Mutational analysis of a minibinder against an ArsR family regulator

The target is an ArsR family transcriptional regulator from unclassified Candidatus Naiadarchaeales.

Target sequence: MIICECTMTVRKANEKRMAKEEDVFTEVLGDYPAIRVLGYLIVGKYFDYSISDIAEGANVGWTTIHGILPRLEKLGIVKQTRTVGMAKLYKINPSSPYAAQIIILFENLLKASVGEVIARQKKKMRA

Starting 64-residue minibinder: QSLSPRERFLLRVMKQRLYNEAAGHADDPEIRRANIREIRELMRELPFSPEDRREIERNIRAIQ

The predicted pose of the binder on its target:
Amino acid sequence: MIICECTMTVRKANEKRMAKEEDVFTEVLGDYPAIRVLGYLIVGKYFDYSISDIAEGANVGWTTIHGILPRLEKLGIVKQTRTVGMAKLYKINPSSPYAAQIIILFENLLKASVGEVIARQKKKMRA
Amino acid sequence: QSLSPRERFLLRVMKQRLYNEAAGHADDPEIRRANIREIRELMRELPFSPEDRREIERNIRAIQ
């Protein structure tokens, strides 16, 4: 099933085929580890992830992620869901008022970013 | 033509949103329909490759 390959292909294809991405969330708020972690968790908001999944996916160092996740958990923005073997899994928590507002901001920035791409495309067509 | 860095970011996010829907965590057909409609609108308006468009359409059909 194409869906079963999605997790591996999405991460590997993006990393292997990159030229640089411009992530609107980090561009607006700053390219800081905590912002990278939030962006990764919001994009994957229906799944939970181990600490190593988050560090790898958000491109954040191991020491750094251990400083970030406990703070986000204490604020209620991130929650533990379950344990698989010895790994605790984490997920963004939309029930948190803080997380809810961050998610709304992310979605609005995506919408604005789409509008910018469309506007540039229309300008090229008139030229 | 190759995608700009912003277009690559948007394509990755859209693919992940489709994977989220395919995981079947929402049983509300109105929410699923609205999300699929939004993805289709984005695919029409953004300059993605024909291969990316075909991949997205295959995944949409699999979750409908």

All structures and outcomes described here are computational predictions, and none has been tested experimentally.

The first variant combines R12T and N59Y and is a poorer predicted binder than the starting design. Binder Arg12, in helix 1, originally forms a salt bridge with target Glu21, whereas Asn59, in helix 3, has no stable contact. The variant cannot be placed reliably on the target. Threonine is short and neutral, so loss of the charge pair is a plausible cause.

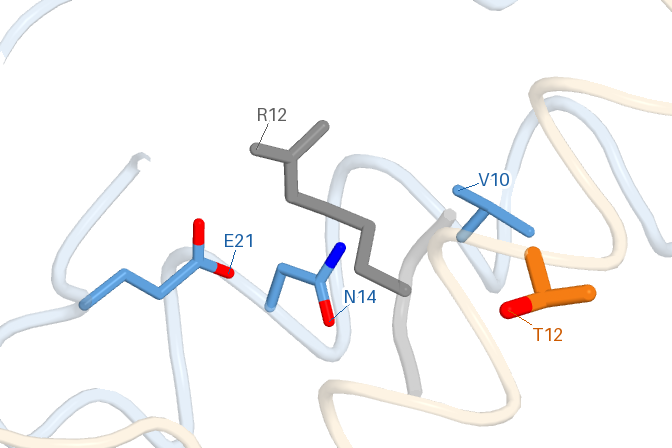
R12T overlaid on the earlier pose near target Val10, Asn14 and Glu21, with the old side chain gray, the new one orange and target residues blue. Dashes in these pictures mark polar contacts in a single prediction; the text follows the consensus of the predictions, so the two can differ.

With R12Y and A22S, again on the starting design, predicted affinity falls sharply. Tyrosine cannot reproduce the salt bridge to target Glu21, and binder Ala22, further along helix 1, only grazes target Ile3 before mutation. The new contacts are uncertain, but position 12 seems the likelier source of the loss.

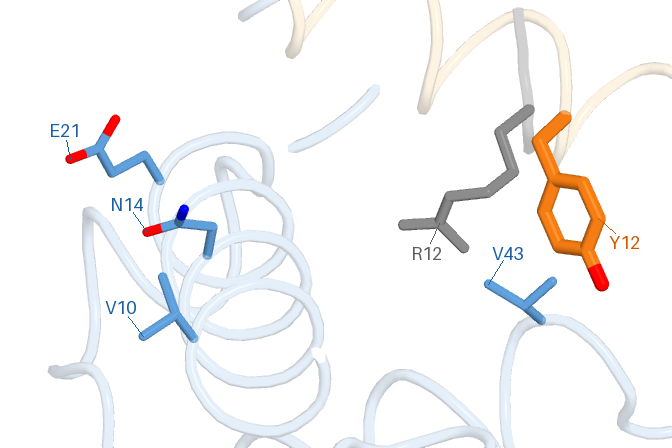
R12Y with target Val10, Asn14, Glu21 and Val43.

The helix 1 pair F9R and L10F is predicted to impair binding severely. Binder Phe9 normally lies against target Glu22, Asp23, Val24 and Leu110, and Leu10 against target Val114 and Val117. No dependable complex emerges, perhaps because these largely aliphatic surfaces suit neither a long charged side chain nor a rigid ring in place of leucine.

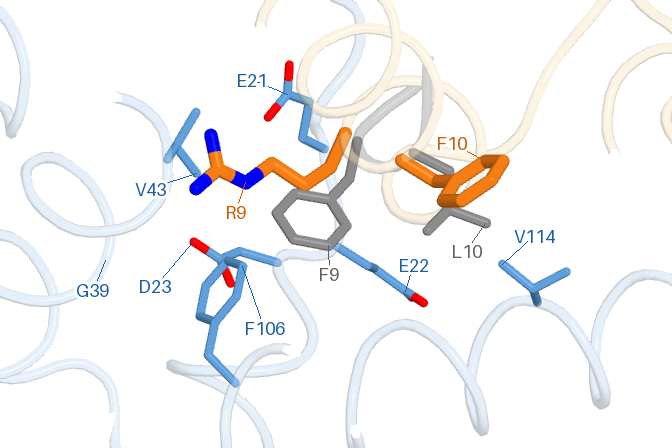
F9R and L10F overlaid on the earlier pose, near target Glu22, Asp23 and Val114.

Introducing Q16M and Y19W in helix 1 leaves predicted affinity about the same. Binder Met16 keeps the contact with target Val43 and adds target Tyr40, while Trp19 trades a marginal contact with target Phe47 for packing against target Val10. Binder Ala23 loses its contact with target Phe47, which may offset these gains. The starting design remains the current lead.

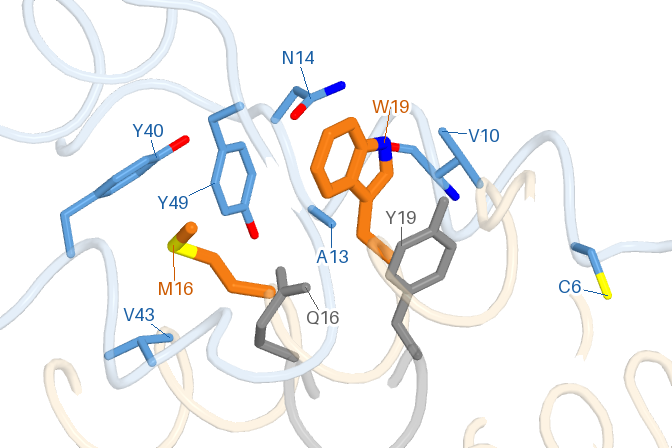
Q16M and Y19W with target Val10, Tyr40 and Val43.

R6Q together with E7K gives a much poorer predicted binder. In the current lead, Arg6, early in helix 1, forms salt bridges with target Glu22, Glu27 and Glu116 and a hydrogen bond to the Glu22 backbone. Binder Glu7 rests on target Val117. The variant has no well-defined placement; glutamine presumably serves the acidic cluster less well, although the adjacent charge reversal may also contribute.

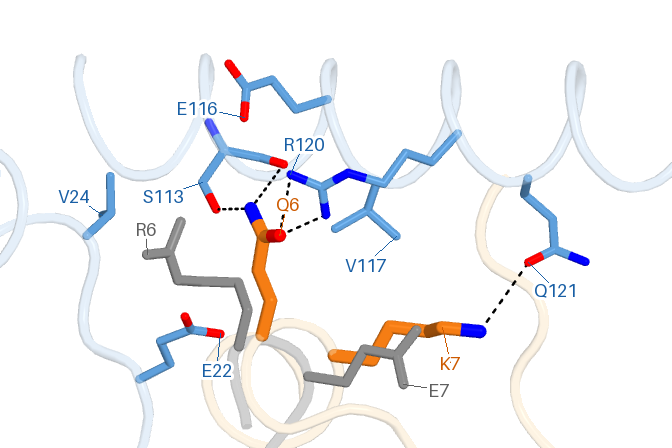
R6Q and E7K with target Glu22, Glu27, Glu116 and Val117.

When L10M, Q16Y and N20W are combined, predicted affinity falls steeply. The original helix 1 residues all meet the target: Leu10 at target Val114 and Val117, Gln16 at target Val43, and Asn20 at target Tyr46 and Phe47. Asn20 also hydrogen-bonds to the target Val43 backbone. The new geometry is unresolved, but large rings may crowd a site that fits slimmer amides.

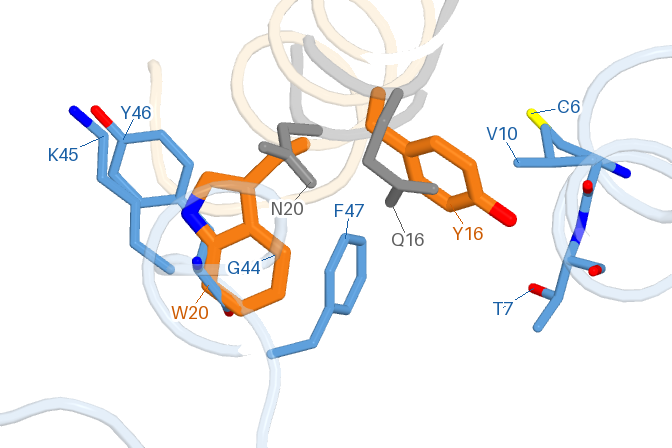
Q16Y and N20W overlaid on the earlier pose, near target Val10, Tyr46 and Phe47.

A variant carrying R6Y and R12H is a far poorer predicted binder. It removes both arginines that pair with target Glu21, Glu22, Glu27 and Glu116, and yields no trustworthy arrangement. Mostly neutral rings probably cannot supply the same charge complementarity.

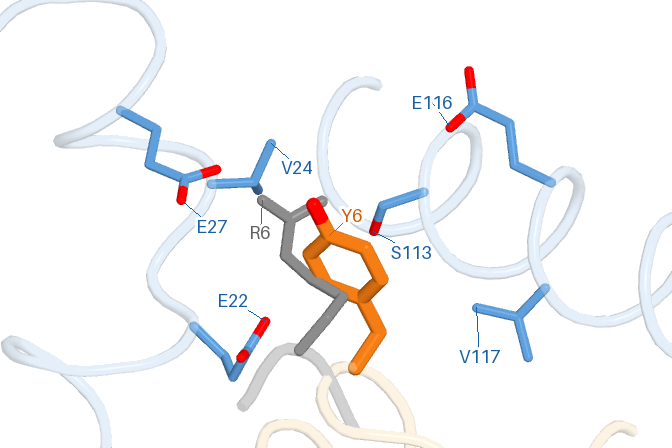
R6Y with target Glu22, Val24, Glu27 and Glu116.

With F9H and V13I, a turn apart in helix 1, predicted affinity rises sharply. Binder His9 gives up the phenylalanine's contacts with target Glu22, Val24 and Leu110, lies against target Glu21 and Asp23, and hydrogen-bonds to the Glu21 backbone. Binder Ile13 retains target Leu110 and also reaches target Asp23. A polar ring may suit this acidic loop while isoleucine fills more space beside it, though neither mutation is tested alone.

The binder also shifts. Its Leu3, Leu10 and Leu11 gain contacts with target Gln121, Asp23 and Val114, respectively, and its Pro5 and Arg6 lose their hydrogen bonds to target Glu22. This variant becomes the current lead.

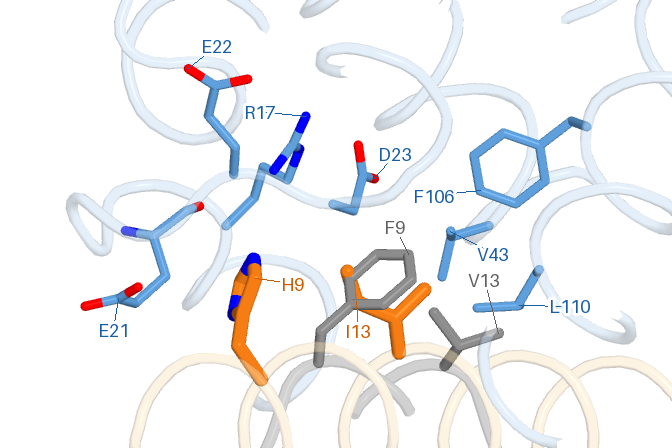
F9H and V13I with target Glu21, Asp23 and Leu110.

Adding H9Y, M14E and N20Y is predicted to impair binding greatly. In the current lead, His9 and Asn20 bond to the target backbone, and Met14, between them on helix 1, lies against target Leu110, Lys111 and Val114. No clear binding mode results. The tyrosines may disrupt both hydrogen bonds, and glutamate would bring charge onto a mostly nonpolar patch.

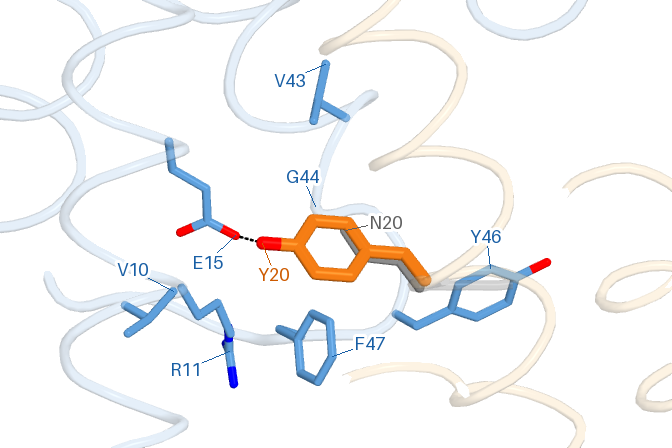
N20Y with target Val43, Tyr46 and Phe47.

The helix 1 combination R6L, E7L and N20D produces a large fall in predicted affinity. Binder Arg6 now pairs with target Glu27, while Glu7 pairs with target Arg120 and hydrogen-bonds to target Gln121. Leucine can do none of this. The variant's position is uncertain, but aspartate also lacks the amide donor that Asn20 probably offers the target Val43 backbone.

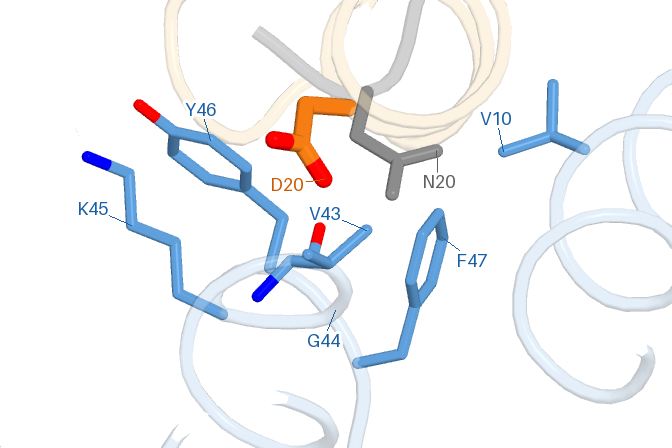
N20D overlaid on the earlier pose, near target Val43, Tyr46 and Phe47.

R6L, L11M and L42M together make a much poorer predicted binder. Before mutation, binder Leu11 contacts target Val114, and Leu42, in helix 2, only brushes target Val114 and Ile118. The complex is not reliably modelled. Because the methionine substitutions are conservative, losing the Arg6 salt bridge to target Glu27 is the simplest explanation, though an unproven one.

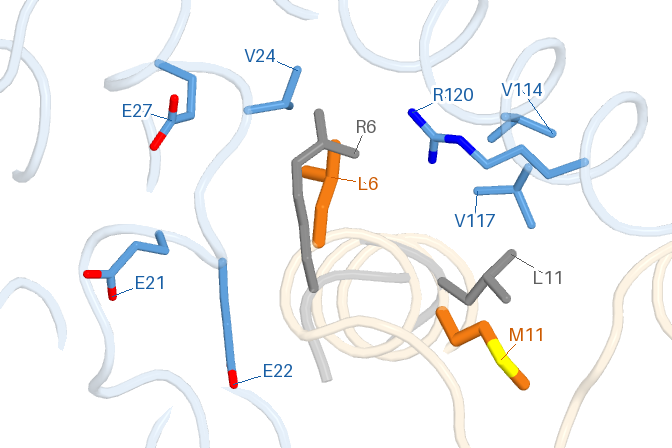
R6L and L11M with target Glu27, Val114 and Arg120.

For L11E with P47G, predicted affinity falls markedly. Binder Leu11 ordinarily covers target Val114, and Pro47, in the loop after helix 2, meets target Gln121. New contacts cannot be assigned, but a carboxylate against valine and a more flexible loop could each be costly.

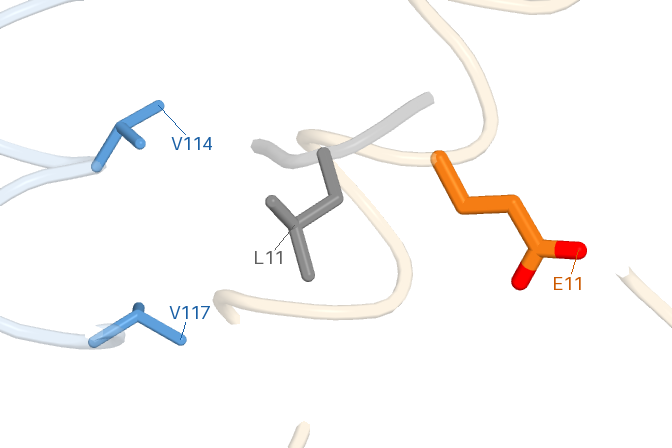
L11E with target Val114 and Val117.

The next variant, M14Y with E21K and A62E, is predicted to improve binding. Binder Tyr14 keeps the methionine's contacts with target Leu110 and Val114, though not Lys111, and Lys21 lies against target Tyr46 as the glutamate did. In helix 3, Glu62 loses the alanine's contact with target Cys6 and only skims target Thr7.

Elsewhere, binder His9 gains packing and a backbone hydrogen bond with target Met18, Leu10 gains target Val24, and Gln16 loses target Asn14. Helix 1 may be better seated, but no single mutation can be credited. All three are carried into the current lead.

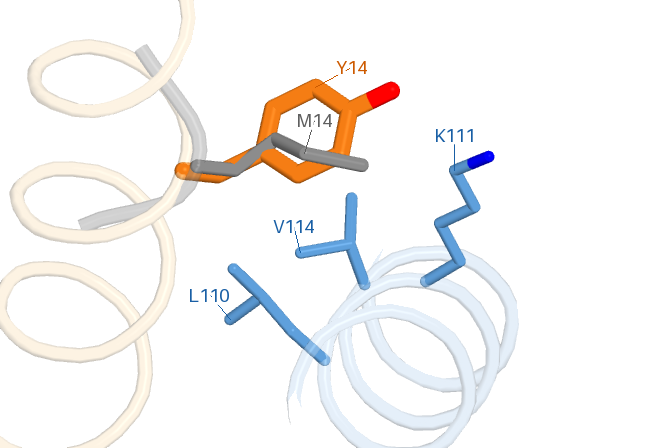
M14Y with target Leu110, Lys111 and Val114.

After L3I and R12I, predicted affinity is essentially unchanged. Binder Ile3, in the N-terminal loop, contacts target Gln121 just as leucine does. Arg12 has no persistent target contact by this stage, which may explain why it can now be replaced. Ile12 gains target Met18, but binder Glu7 loses its hydrogen bond to target Gln121, among other small changes. Neither mutation is kept.

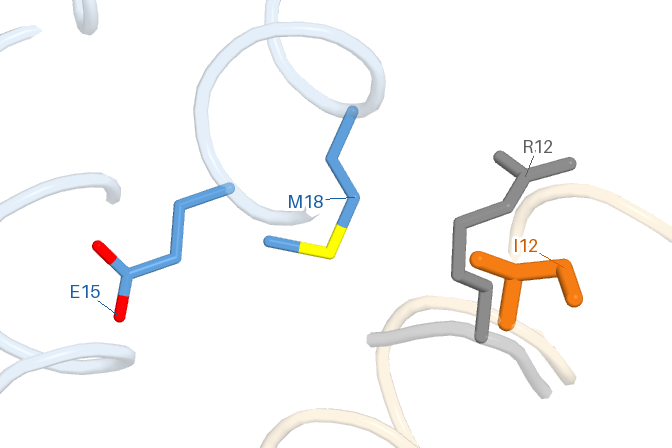
R12I with target Glu15 and Met18.

Combining Y14I, N20W and K21M gives a far poorer predicted binder. These helix 1 mutations alter the packing against target Leu110, Val114 and Tyr46 and remove the amide that bonds to target Val43. No credible placement is found. Every replacement of binder Asn20 so far accompanies a large loss, suggesting that its size and hydrogen bond matter, although it never changes alone.

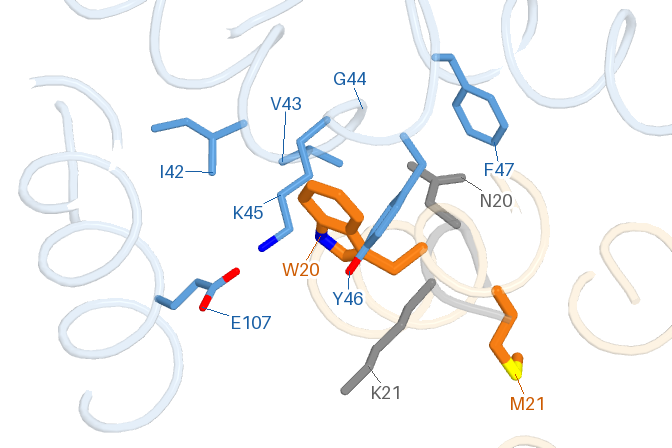
N20W and K21M overlaid on the earlier pose, near target Val43, Tyr46 and Phe47.

I13W, H25F and P47Y are jointly predicted to impair binding strongly. Binder Ile13 sits among target Met18, Asp23 and Leu110, while the loop residues His25 and Pro47 meet target Tyr46 and Gln121, respectively. The resulting interface is undetermined, but tryptophan may be too large for a space that accepts valine or isoleucine.

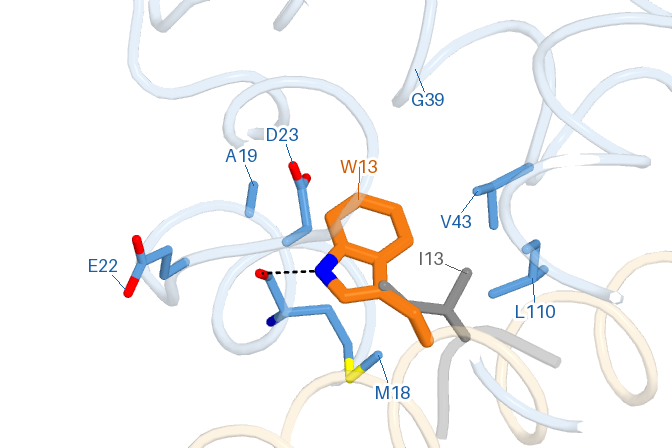
I13W with target Met18, Asp23 and Leu110.

With G24L and E45I, predicted affinity falls substantially. At the end of binder helix 1, Leu24 turns a faint contact with target Tyr46 into packing, while Ile45 in helix 2, like the glutamate, scarcely reaches target Ile118. Binder Arg17 gains a salt bridge with target Glu107 but nears the like-charged target Lys45. Binder Leu3 and Glu7 lose interactions with target Gln121, and His9 loses its packing against target Met18. Added bulk at one end of helix 1 may loosen the other.

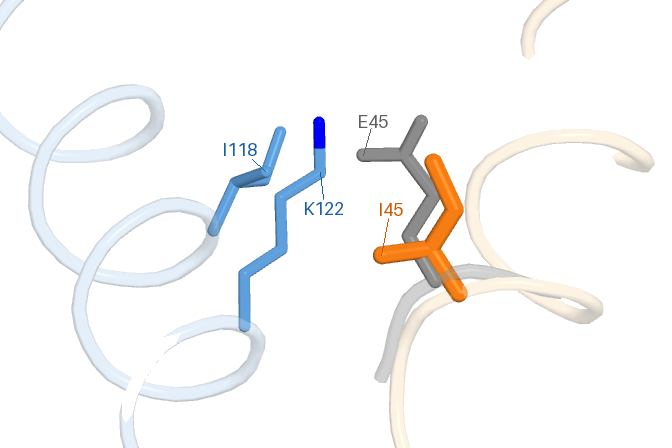
E45I with target Ile118 and Lys122.

The variant with G24P, L46M and P47F is a much poorer predicted binder. In the current lead, Gly24 lies at the edge of target Tyr46, and the loop residues Leu46 and Pro47 together cover target Ile118 and Gln121. The new complex is too uncertain to interpret, but proline may distort the end of helix 1 while the other mutations reshape the loop.

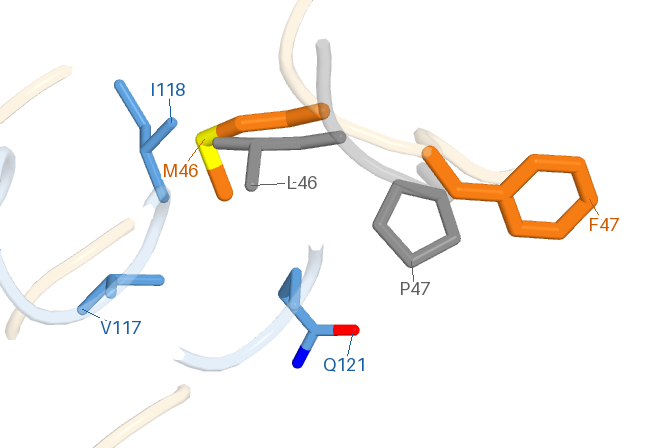
L46M and P47F overlaid on the earlier pose, near target Val117, Ile118 and Gln121.

When G24A is paired with E45Q, predicted affinity rises. Two marginal contacts become firmer, with binder Ala24 against target Tyr46 and Gln45 against target Ile118. Alanine favors helices and may reach the ring without the disturbance seen in the leucine variant, while neutral glutamine may suit a nonpolar neighbor better than glutamate. The gain comes despite binder Arg17 approaching the like-charged target Lys111, and both mutations are kept.

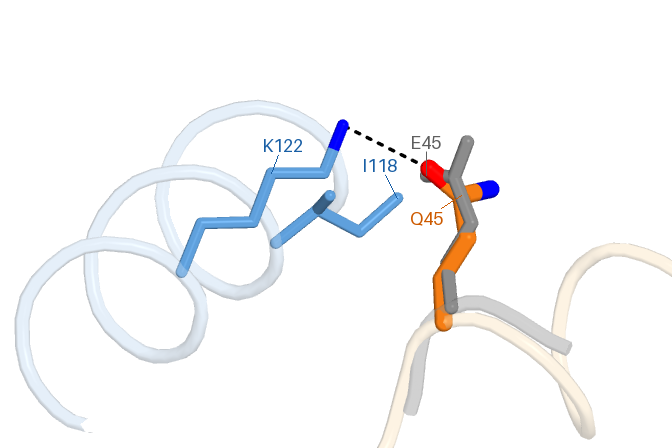
E45Q with target Ile118 and Lys122.

This last variant is the best overall. It carries F9H, V13I, M14Y, E21K, G24A, E45Q and A62E, has a confidently modelled interface, and is a far better predicted binder than the starting design.

Final sequence: QSLSPRERHLLRIYKQRLYNKAAAHADDPEIRRANIREIRELMRQLPFSPEDRREIERNIREIQ

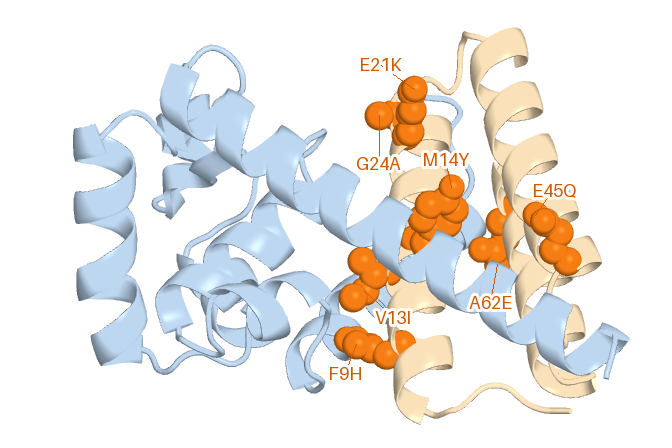
The final complex, with the target pale blue, the binder pale orange and side chains that differ from the start as orange spheres.

The predictions favor an interface carried by binder helix 1. Near its start, they favor Arg6 and Glu7 opposite target Glu27 and Arg120, and a compact polar ring, His9, bonding to the backbone of target Met18 and Glu21. In the middle, aliphatic Leu10, Leu11 and Ile13 and aromatic Tyr14 cover target Met18, Val24, Leu110 and Val114. Further along, the small amide of Asn20 meets the target Val43 backbone, and Lys21, a small Ala24 and His25 gather around target Tyr46. Uncharged binder Gln45, Leu46 and Pro47 add packing against target Ile118 and Gln121.

The predictions disfavor removing the charges at binder positions 6 and 7, placing acids at 11 or 14, introducing large side chains at 13, 20 or 24, and replacing Pro47. Positions 3, 12, 16 and 19 each tolerate a substitution in at least one background. Because every variant changes several residues, these preferences for individual positions remain inferences.